# Swaps in a nanobody against phosphocarrier protein HPR

The target is the PTS family porter, phosphocarrier protein HPR, from Bacteroidota.

Target sequence: MIPYATSNDIARCKRVIERQLRKHSIVVDSKELDKLTIEIMDLAYAKGGSYSDKTIEQFAKVYIANFRL

Starting nanobody, numbered sequentially rather than by an antibody scheme: DVQLVESGGGLVQPGGSLRLSCAASGFTSSDGAMGWFRQAPGKEREFIGAISLSRNILYYAISERGRFTISRDNSKNTLYLQMNSLRPEDTAVYYCAAMELLNGDVEDPRRYSYWGQGTLVTVSS

This is the structural model for those sequences.
């Protein structure tokens, strides 16, 4: 659940997340990237209080570090 | 009984390509991973990459720069390794491996419970 997220927010967060995945040599298809984007945004809002690029990057790194993908 | 059987190895010239296959039988994990490793003579076993079985997320060794591609055929429970632009230093025995639960350390061979016999790839003119 991603409260108050606009379509522009989702697109921006997706780019940030995709960049983090590339840094760690992780490849996902478009459908899976969409799912991951929503999951990370939900975590970022619930725990970090925003969808800012900095907050999304932080939670993407946590997600990747735990290999929860 | 879990069995992993690699195939597709052989002799290839530098610059060539090979596609390795790993046929899995008896392995039914949905939360695990399958991966490829290689071991050159006198060297440590090296992680190439893996795929998560629940979400088909691909993990490649940081040193890998896009010459190798991993894919899976879900209908046949087969893992593939496409290797392009092969060089003599790619000469090694290539192993398929599987782990029951992916919960970290996908690059660590000690996390993989099942291993194939290996298939030899020789890159030489």

All structures and binding effects here are predicted by computation, not measured in a laboratory.

1. Binder Gly104, in CDR3, grazes target Asn66 and Phe67. If the starting design, the first baseline, acquires the swap G104V, which way does binding move? Sharply downward, by prediction. The variant has no reliable bound pose, perhaps because the loop needs glycine's small size or backbone freedom.

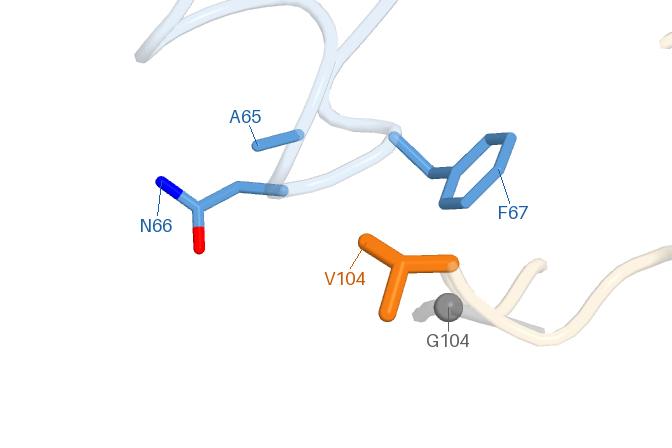
G104V overlaid on the baseline pose near target Ala65, Asn66 and Phe67, with the old residue gray, the new one orange and the target blue. In every panel, a dashed line is a polar contact in that particular model; the discussion ignores those that don't recur across predictions.

2. Binder Ser52, in CDR2, lightly touches target Leu69. Does S52I reduce affinity? Yes, predicted affinity decreases, and the baseline stays. The complex cannot be modelled with confidence, but a branched, greasy side chain may suit this spot less well than one that can donate a hydrogen bond.

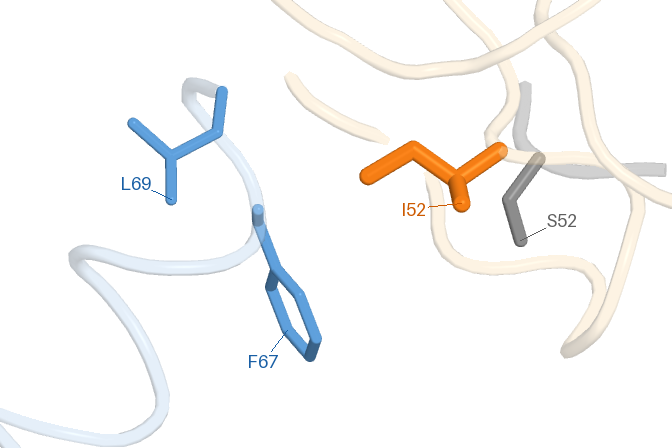
S52I beside target Phe67 and Leu69.

3. Binder Asn103, in CDR3, only brushes target Asn66. Is it true that N103F leaves binding unaffected? No, computed binding drops steeply, and the swap is discarded. No dependable pose emerges to explain why, though a large aromatic ring could disturb the loop.

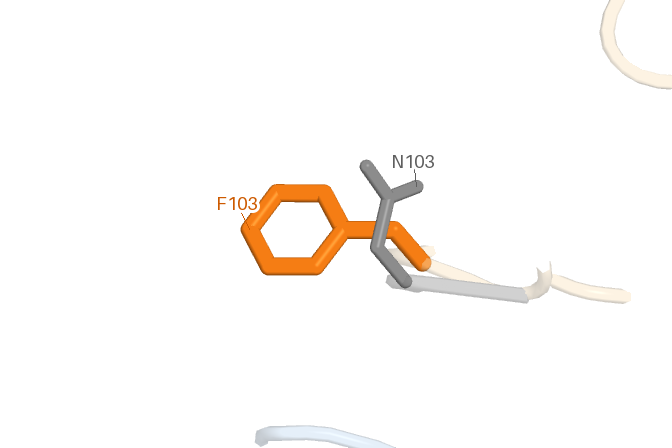
N103F overlaid on the baseline pose, with no target residue close enough to draw.

4. Binder Ser52 grazes target Leu69, and binder Val106 rests on target Phe67. Binder Tyr59 lies against target Ile26 and Phe67 and hydrogen-bonds to the Leu69 backbone. How does binding fare with S52K/Y59V/V106I? It is predicted to improve, making this the new baseline. Lys52 hydrogen-bonds to the backbone of target Asn66 and Phe67 and leans on Phe67. Target Arg68 becomes a hub: Val59 and Ile106 pack against it, the backbones of Ile106 and binder Tyr60 hydrogen-bond to it, and binder Glu107 adds a salt bridge. Binder Ile57 trades target Glu32 and Leu69 for Phe67. The new network plausibly explains the gain, but this round cannot credit any single swap.

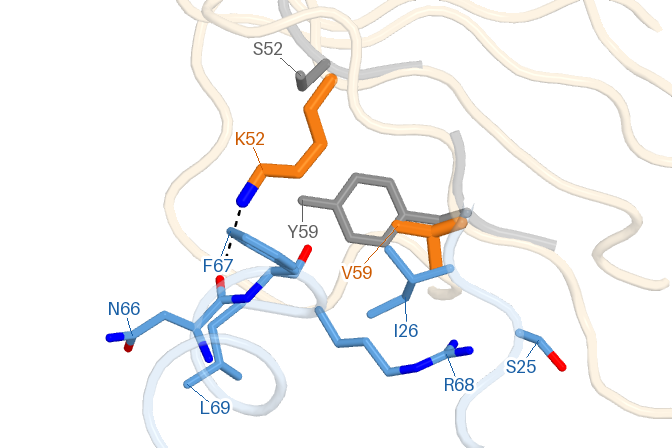
Y59V and S52K with target Ser25, Ile26 and Asn66 through Leu69.

5. Binder Arg55 forms salt bridges with target Glu32 and Glu39, near the like-charged Lys35. Binder Ile57 sits against target Val28 and Phe67, while binder Asn103 has no steady partner. Is R55P/I57Y/N103S likely to hurt the interaction? Yes, badly, according to the prediction, so the baseline holds. No trustworthy pose remains. Proline removes the charge that pairs with the glutamates, and tyrosine may crowd its neighbours, but the effects cannot be separated.

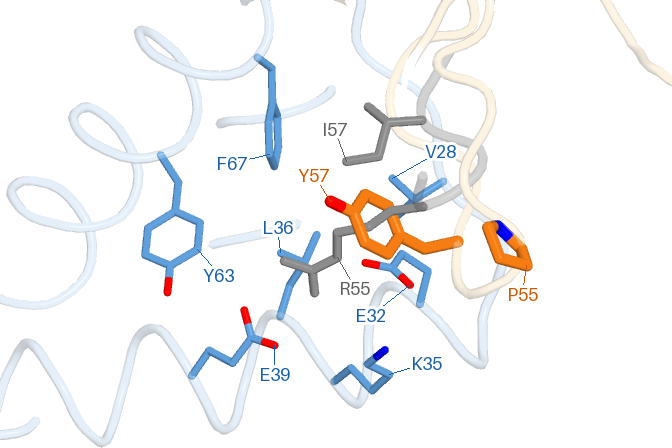
R55P and I57Y overlaid on the baseline pose near target Val28, Glu32, Lys35, Glu39 and Phe67.

6. Binder Met99, in CDR3, makes no lasting contact with the target. Supposing the baseline takes on M99R, where does binding go? Strongly upward in the prediction, and the swap is carried forward. Arg99 just reaches target Leu69, and binder Ile57 regains its packing with target Glu32. These small changes hardly explain so large a gain. Since Leu69 ends the modelled chain, attraction to its terminal carboxylate is one possibility.

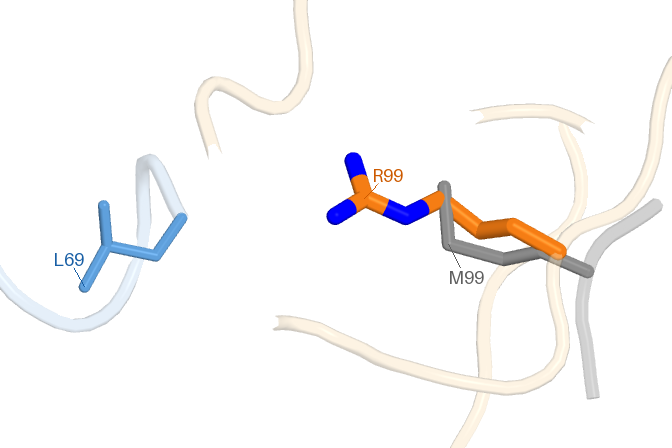
M99R beside target Leu69.

7. Binder Ile57, in CDR2, nestles among target Val28, Glu32 and Phe67. Does I57P lower affinity? Yes, computed affinity falls greatly, and the swap is dropped. The binder can no longer be placed with confidence. Proline probably fills the space poorly and may distort the adjoining backbone, where binder Leu58 pairs with target Val27.

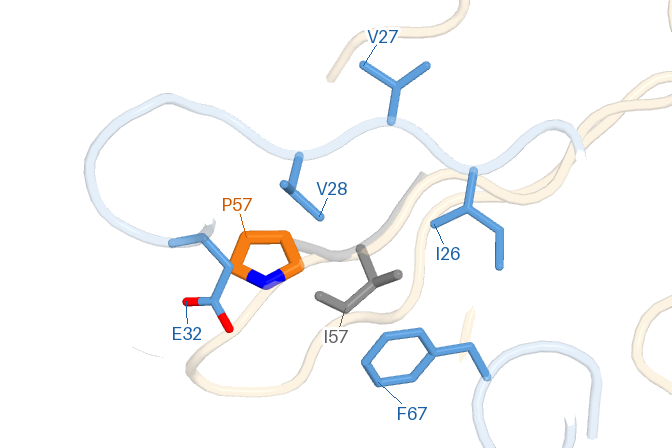
I57P overlaid on the baseline pose near target Val27, Val28, Glu32 and Phe67.

8. Binder Ile57 packs against target Val28, Glu32 and Phe67, binder Arg99 skims target Leu69, and binder Gly104 skims target Arg68 and Leu69. Would I57F/R99F/G104M leave binding as it is? No, predicted binding is far weaker, and none of the swaps is kept. There is no credible pose to inspect. Added bulk at 57 or 104 and the lost charge at 99 are all candidate causes.

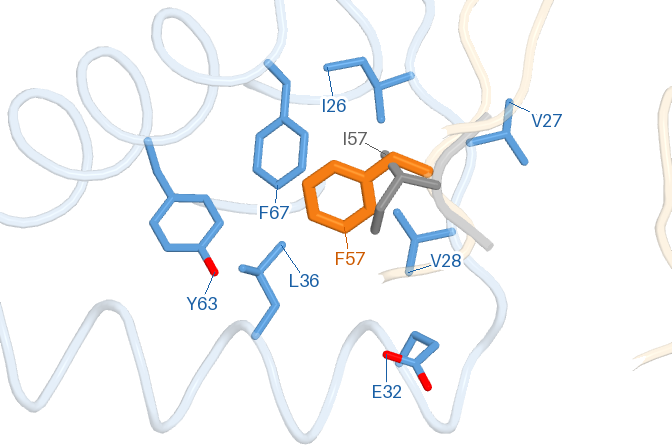
I57F among target Val28, Glu32, Leu36, Tyr63 and Phe67.

9. Binder Leu102, in CDR3, makes glancing contact with target Leu69. What is the binding outcome of L102F? Binding is predicted to be severely impaired, so leucine stays. Phe102 only brushes target Phe67, while binder Lys52 loses the hydrogen bonds it makes in the baseline to the backbone of target Asn66 and Leu69. The ring may nudge the target's tail out of position.

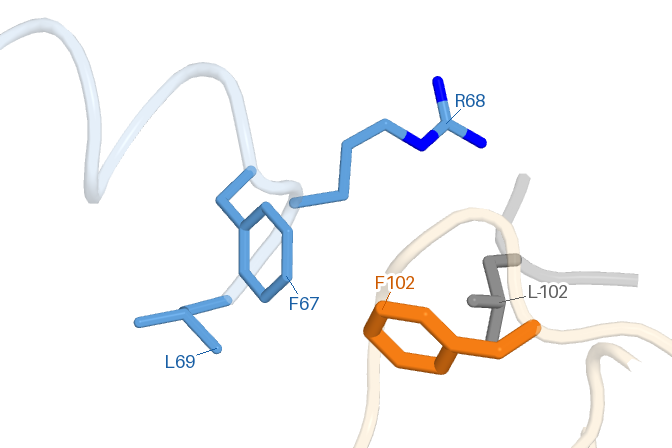
L102F beside target Phe67, Arg68 and Leu69.

10. Binder Lys52 hydrogen-bonds to the backbone of target Asn66, Phe67 and Leu69, and binder Arg55 pairs with target Glu32 and Glu39. Binder Ile106 holds target Arg68 through packing and a backbone hydrogen bond. Should K52W/R55K/I106S be expected to harm the interaction? Yes, the computed loss is large, and the baseline stands. No convincing pose is found. Tryptophan lacks lysine's charge, lysine has less reach than arginine, and serine offers little packing surface, so any of them could contribute.

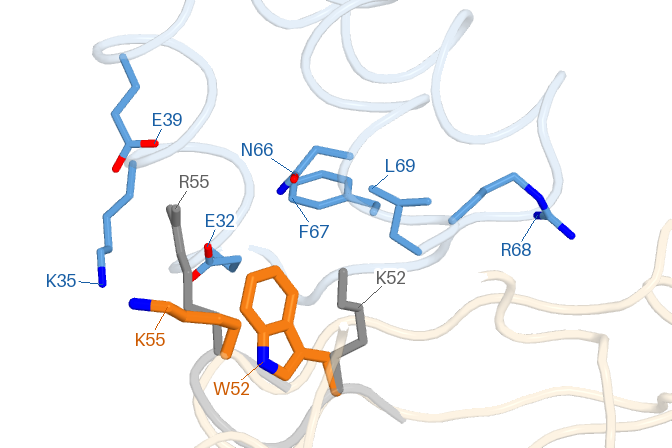
K52W and R55K overlaid on the baseline pose near target Glu32, Lys35, Glu39 and Asn66 through Leu69.

11. Binder Ser54, in CDR2, has no regular contact with the target. If the baseline gains S54R, in which direction does binding shift? Upward, by prediction, and this variant becomes the baseline. Arg54 finds no steady partner either, so contacts do not explain the gain. Longer-range attraction to acidic target residues such as Glu32 and Glu39 is conceivable.

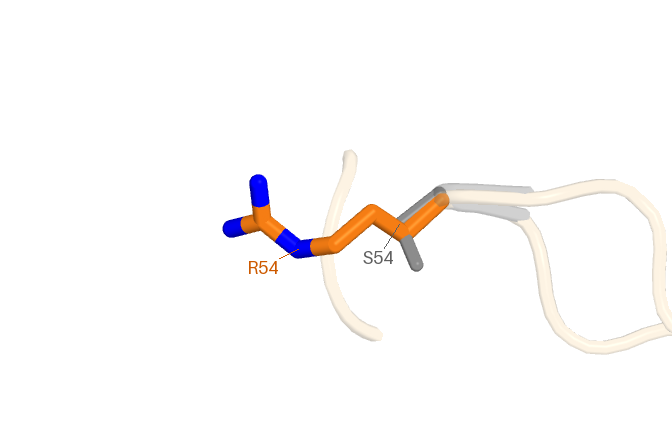
S54R, with no target residue near enough to show.

12. Binder Ile57 still lies against target Val28, Glu32 and Phe67. Does I57T weaken affinity? Yes, modelled affinity decreases sharply, and isoleucine is retained. The bound arrangement becomes uncertain. Threonine is branched like isoleucine but smaller and polar, which suggests that this patch needs a fuller hydrophobic surface.

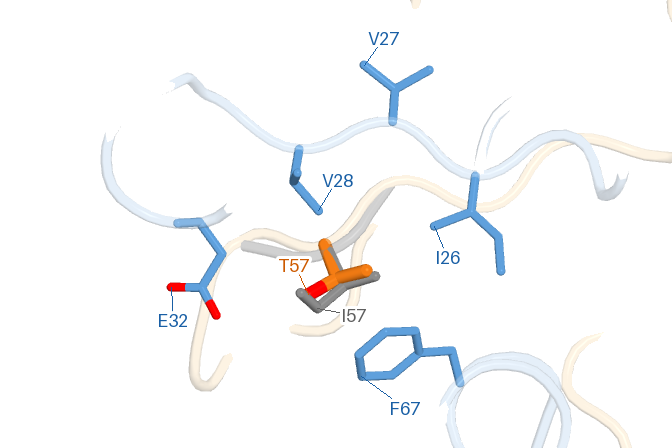
I57T overlaid on the baseline pose near target Val28, Glu32 and Phe67.

13. Binder Asn56, in CDR2, scarcely meets target Val27. Is binding indifferent to N56Q? No, it is predicted to drop a long way, and the swap is set aside. Gln56 has no steady target contact, a change too small to explain the result. Asparagine adopts certain turn geometries more readily than glutamine, so it may help shape the loop.

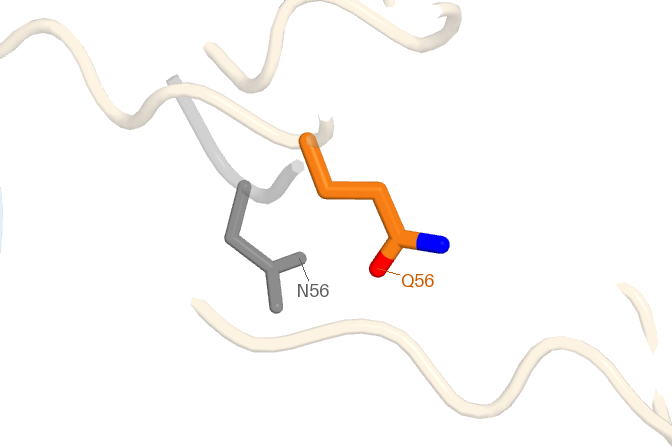
N56Q, with no target residue within drawing distance.

14. Binder Leu102 lightly touches target Leu69. How does binding respond to L102W? It is heavily impaired in the prediction, leaving the baseline in place. Trp102 does pack against Leu69, but binder Lys52 loses its hydrogen bonds to the backbone of target Phe67 and Leu69, and binder Arg55 comes near the like-charged target Lys35. As in round 9, an aromatic ring here seems to disrupt more valuable contacts nearby.

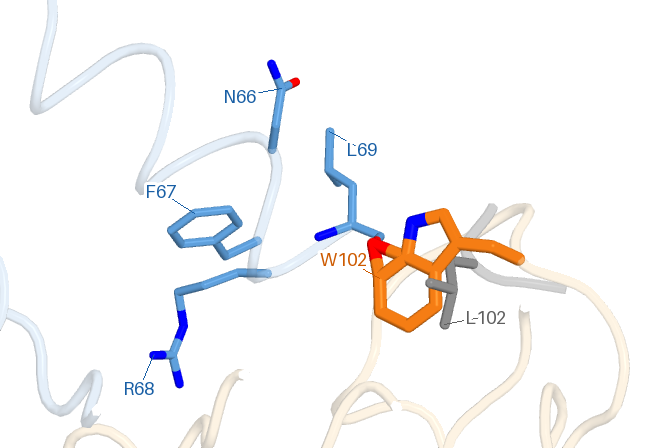
L102W beside target Asn66, Phe67, Arg68 and Leu69.

15. Binder Lys52 leans on target Phe67 and hydrogen-bonds to the backbone of Asn66, Phe67 and Leu69. Is K52S, which restores the starting residue, likely to hurt? Yes, predicted binding suffers greatly, so lysine stays. The variant has no well-defined pose. Serine is uncharged and probably too short to span those backbone oxygens, and this lone swap shows how much the baseline depends on position 52.

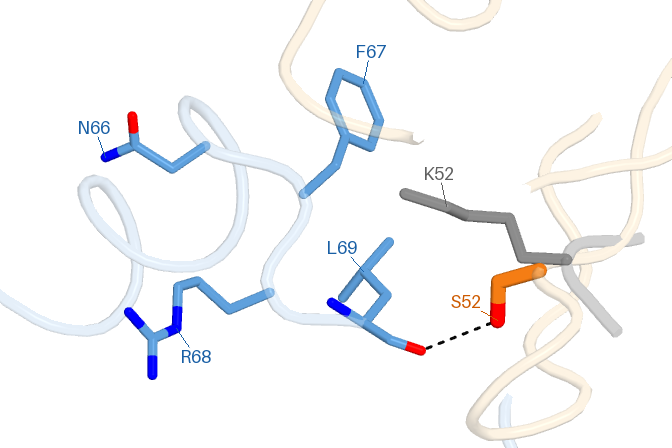
K52S beside target Asn66, Phe67, Arg68 and Leu69.

16. Binder Gly104 grazes target Arg68 and Leu69. Were the baseline to acquire G104P, which way would binding move? Far downward, as computed, and glycine is kept. Pro104 still brushes Leu69, and binder Val59 gains packing with target Phe67, so the contacts offer little explanation. Together with the valine in round 1, this suggests a need for glycine's flexibility or lack of a side chain.

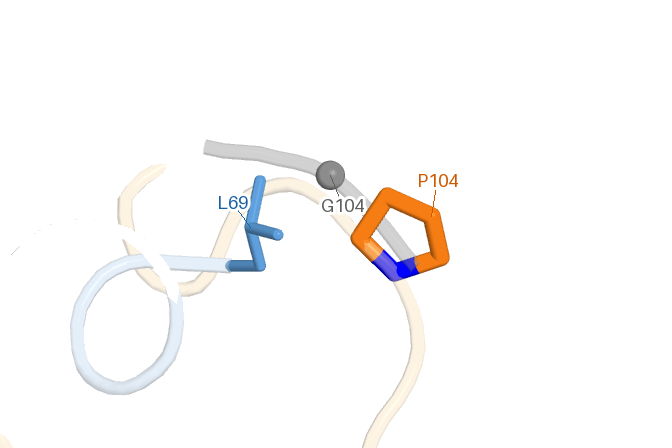
G104P beside target Leu69.

17. Binder Lys52 ties down the backbone of target Asn66, Phe67 and Leu69 while resting on Phe67. Does K52R reduce affinity? No, predicted affinity is about steady, and the baseline keeps lysine. Arg52 reproduces both the hydrogen bonds and the packing. What seems to count is a long, positively charged hydrogen-bond donor, which either residue provides.

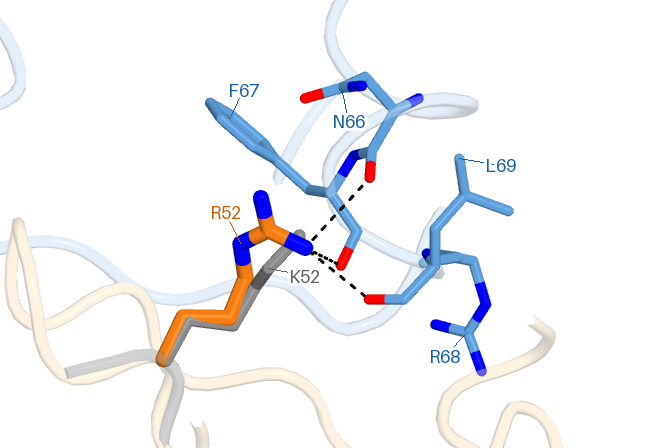
K52R beside target Asn66, Phe67, Arg68 and Leu69.

18. Binder Val59, in CDR2, sits against target Arg68. Is it true that V59Y, a return to the starting residue, leaves binding unaffected? No, modelled binding falls steeply, and valine remains. No reliable pose is obtained. Tyrosine fits the starting interface, but its ring may have no room once Arg68 is held among binder Tyr60, Ile106 and Glu107.

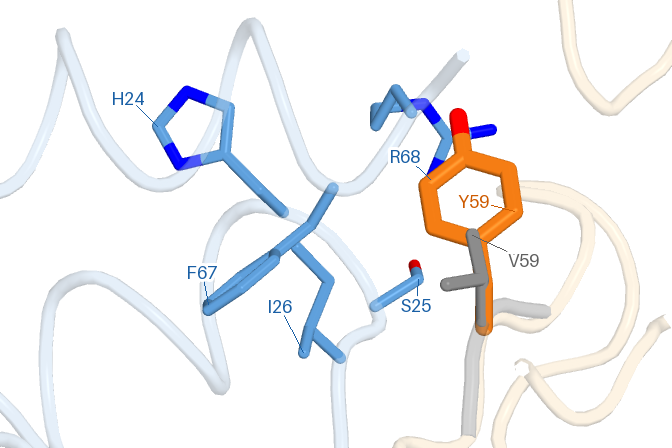
V59Y overlaid on the baseline pose near target His24, Ser25, Ile26, Phe67 and Arg68.

The best design is the baseline from round 11, which carries S52K/S54R/Y59V/M99R/V106I. It is predicted to bind far better than the starting nanobody, and its interface is modelled with confidence.

Final sequence: DVQLVESGGGLVQPGGSLRLSCAASGFTSSDGAMGWFRQAPGKEREFIGAIKLRRNILVYAISERGRFTISRDNSKNTLYLQMNSLRPEDTAVYYCAARELLNGDIEDPRRYSYWGQGTLVTVSS

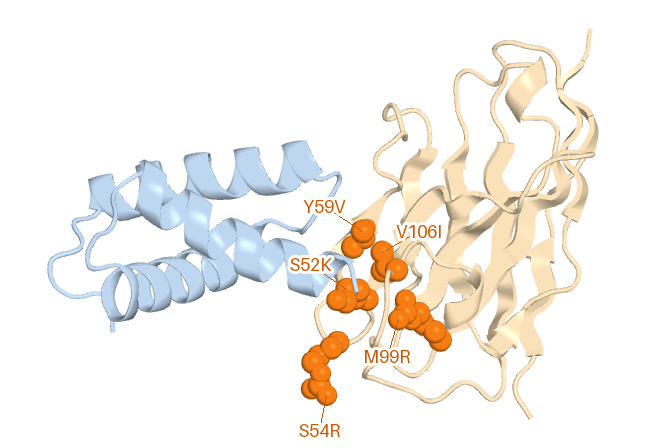
The whole final complex, with the target pale blue, the binder pale orange and the side chains that differ from the start as orange spheres.

The predictions favor a binder that grips the target's tail, from Asn66 to Leu69. Binder position 52 needs lysine or arginine to hydrogen-bond to that backbone. Target Arg68 is best surrounded by aliphatic side chains, as binder Val59, Ile62 and Ile106 provide, with Glu107 meeting its charge.

Alongside, the favored designs keep hydrophobic Ile57 against target Val28, Glu32 and Phe67, and Arg55 paired with Glu32 and Glu39 on a target helix. The backbones of binder Leu58 and Tyr60 pair with target loop residues Val27 and Ser25, although no swap tests them. Arginine is also favored at binder positions 54 and 99, despite little direct contact.

The predictions argue against aromatic rings at binder positions 102 and 103, proline or threonine at 57, tyrosine at 59 in the final setting, glutamine at 56, and replacing Gly104. Several of these positions hardly touch the target, so light contact is no sign that a residue is free to change.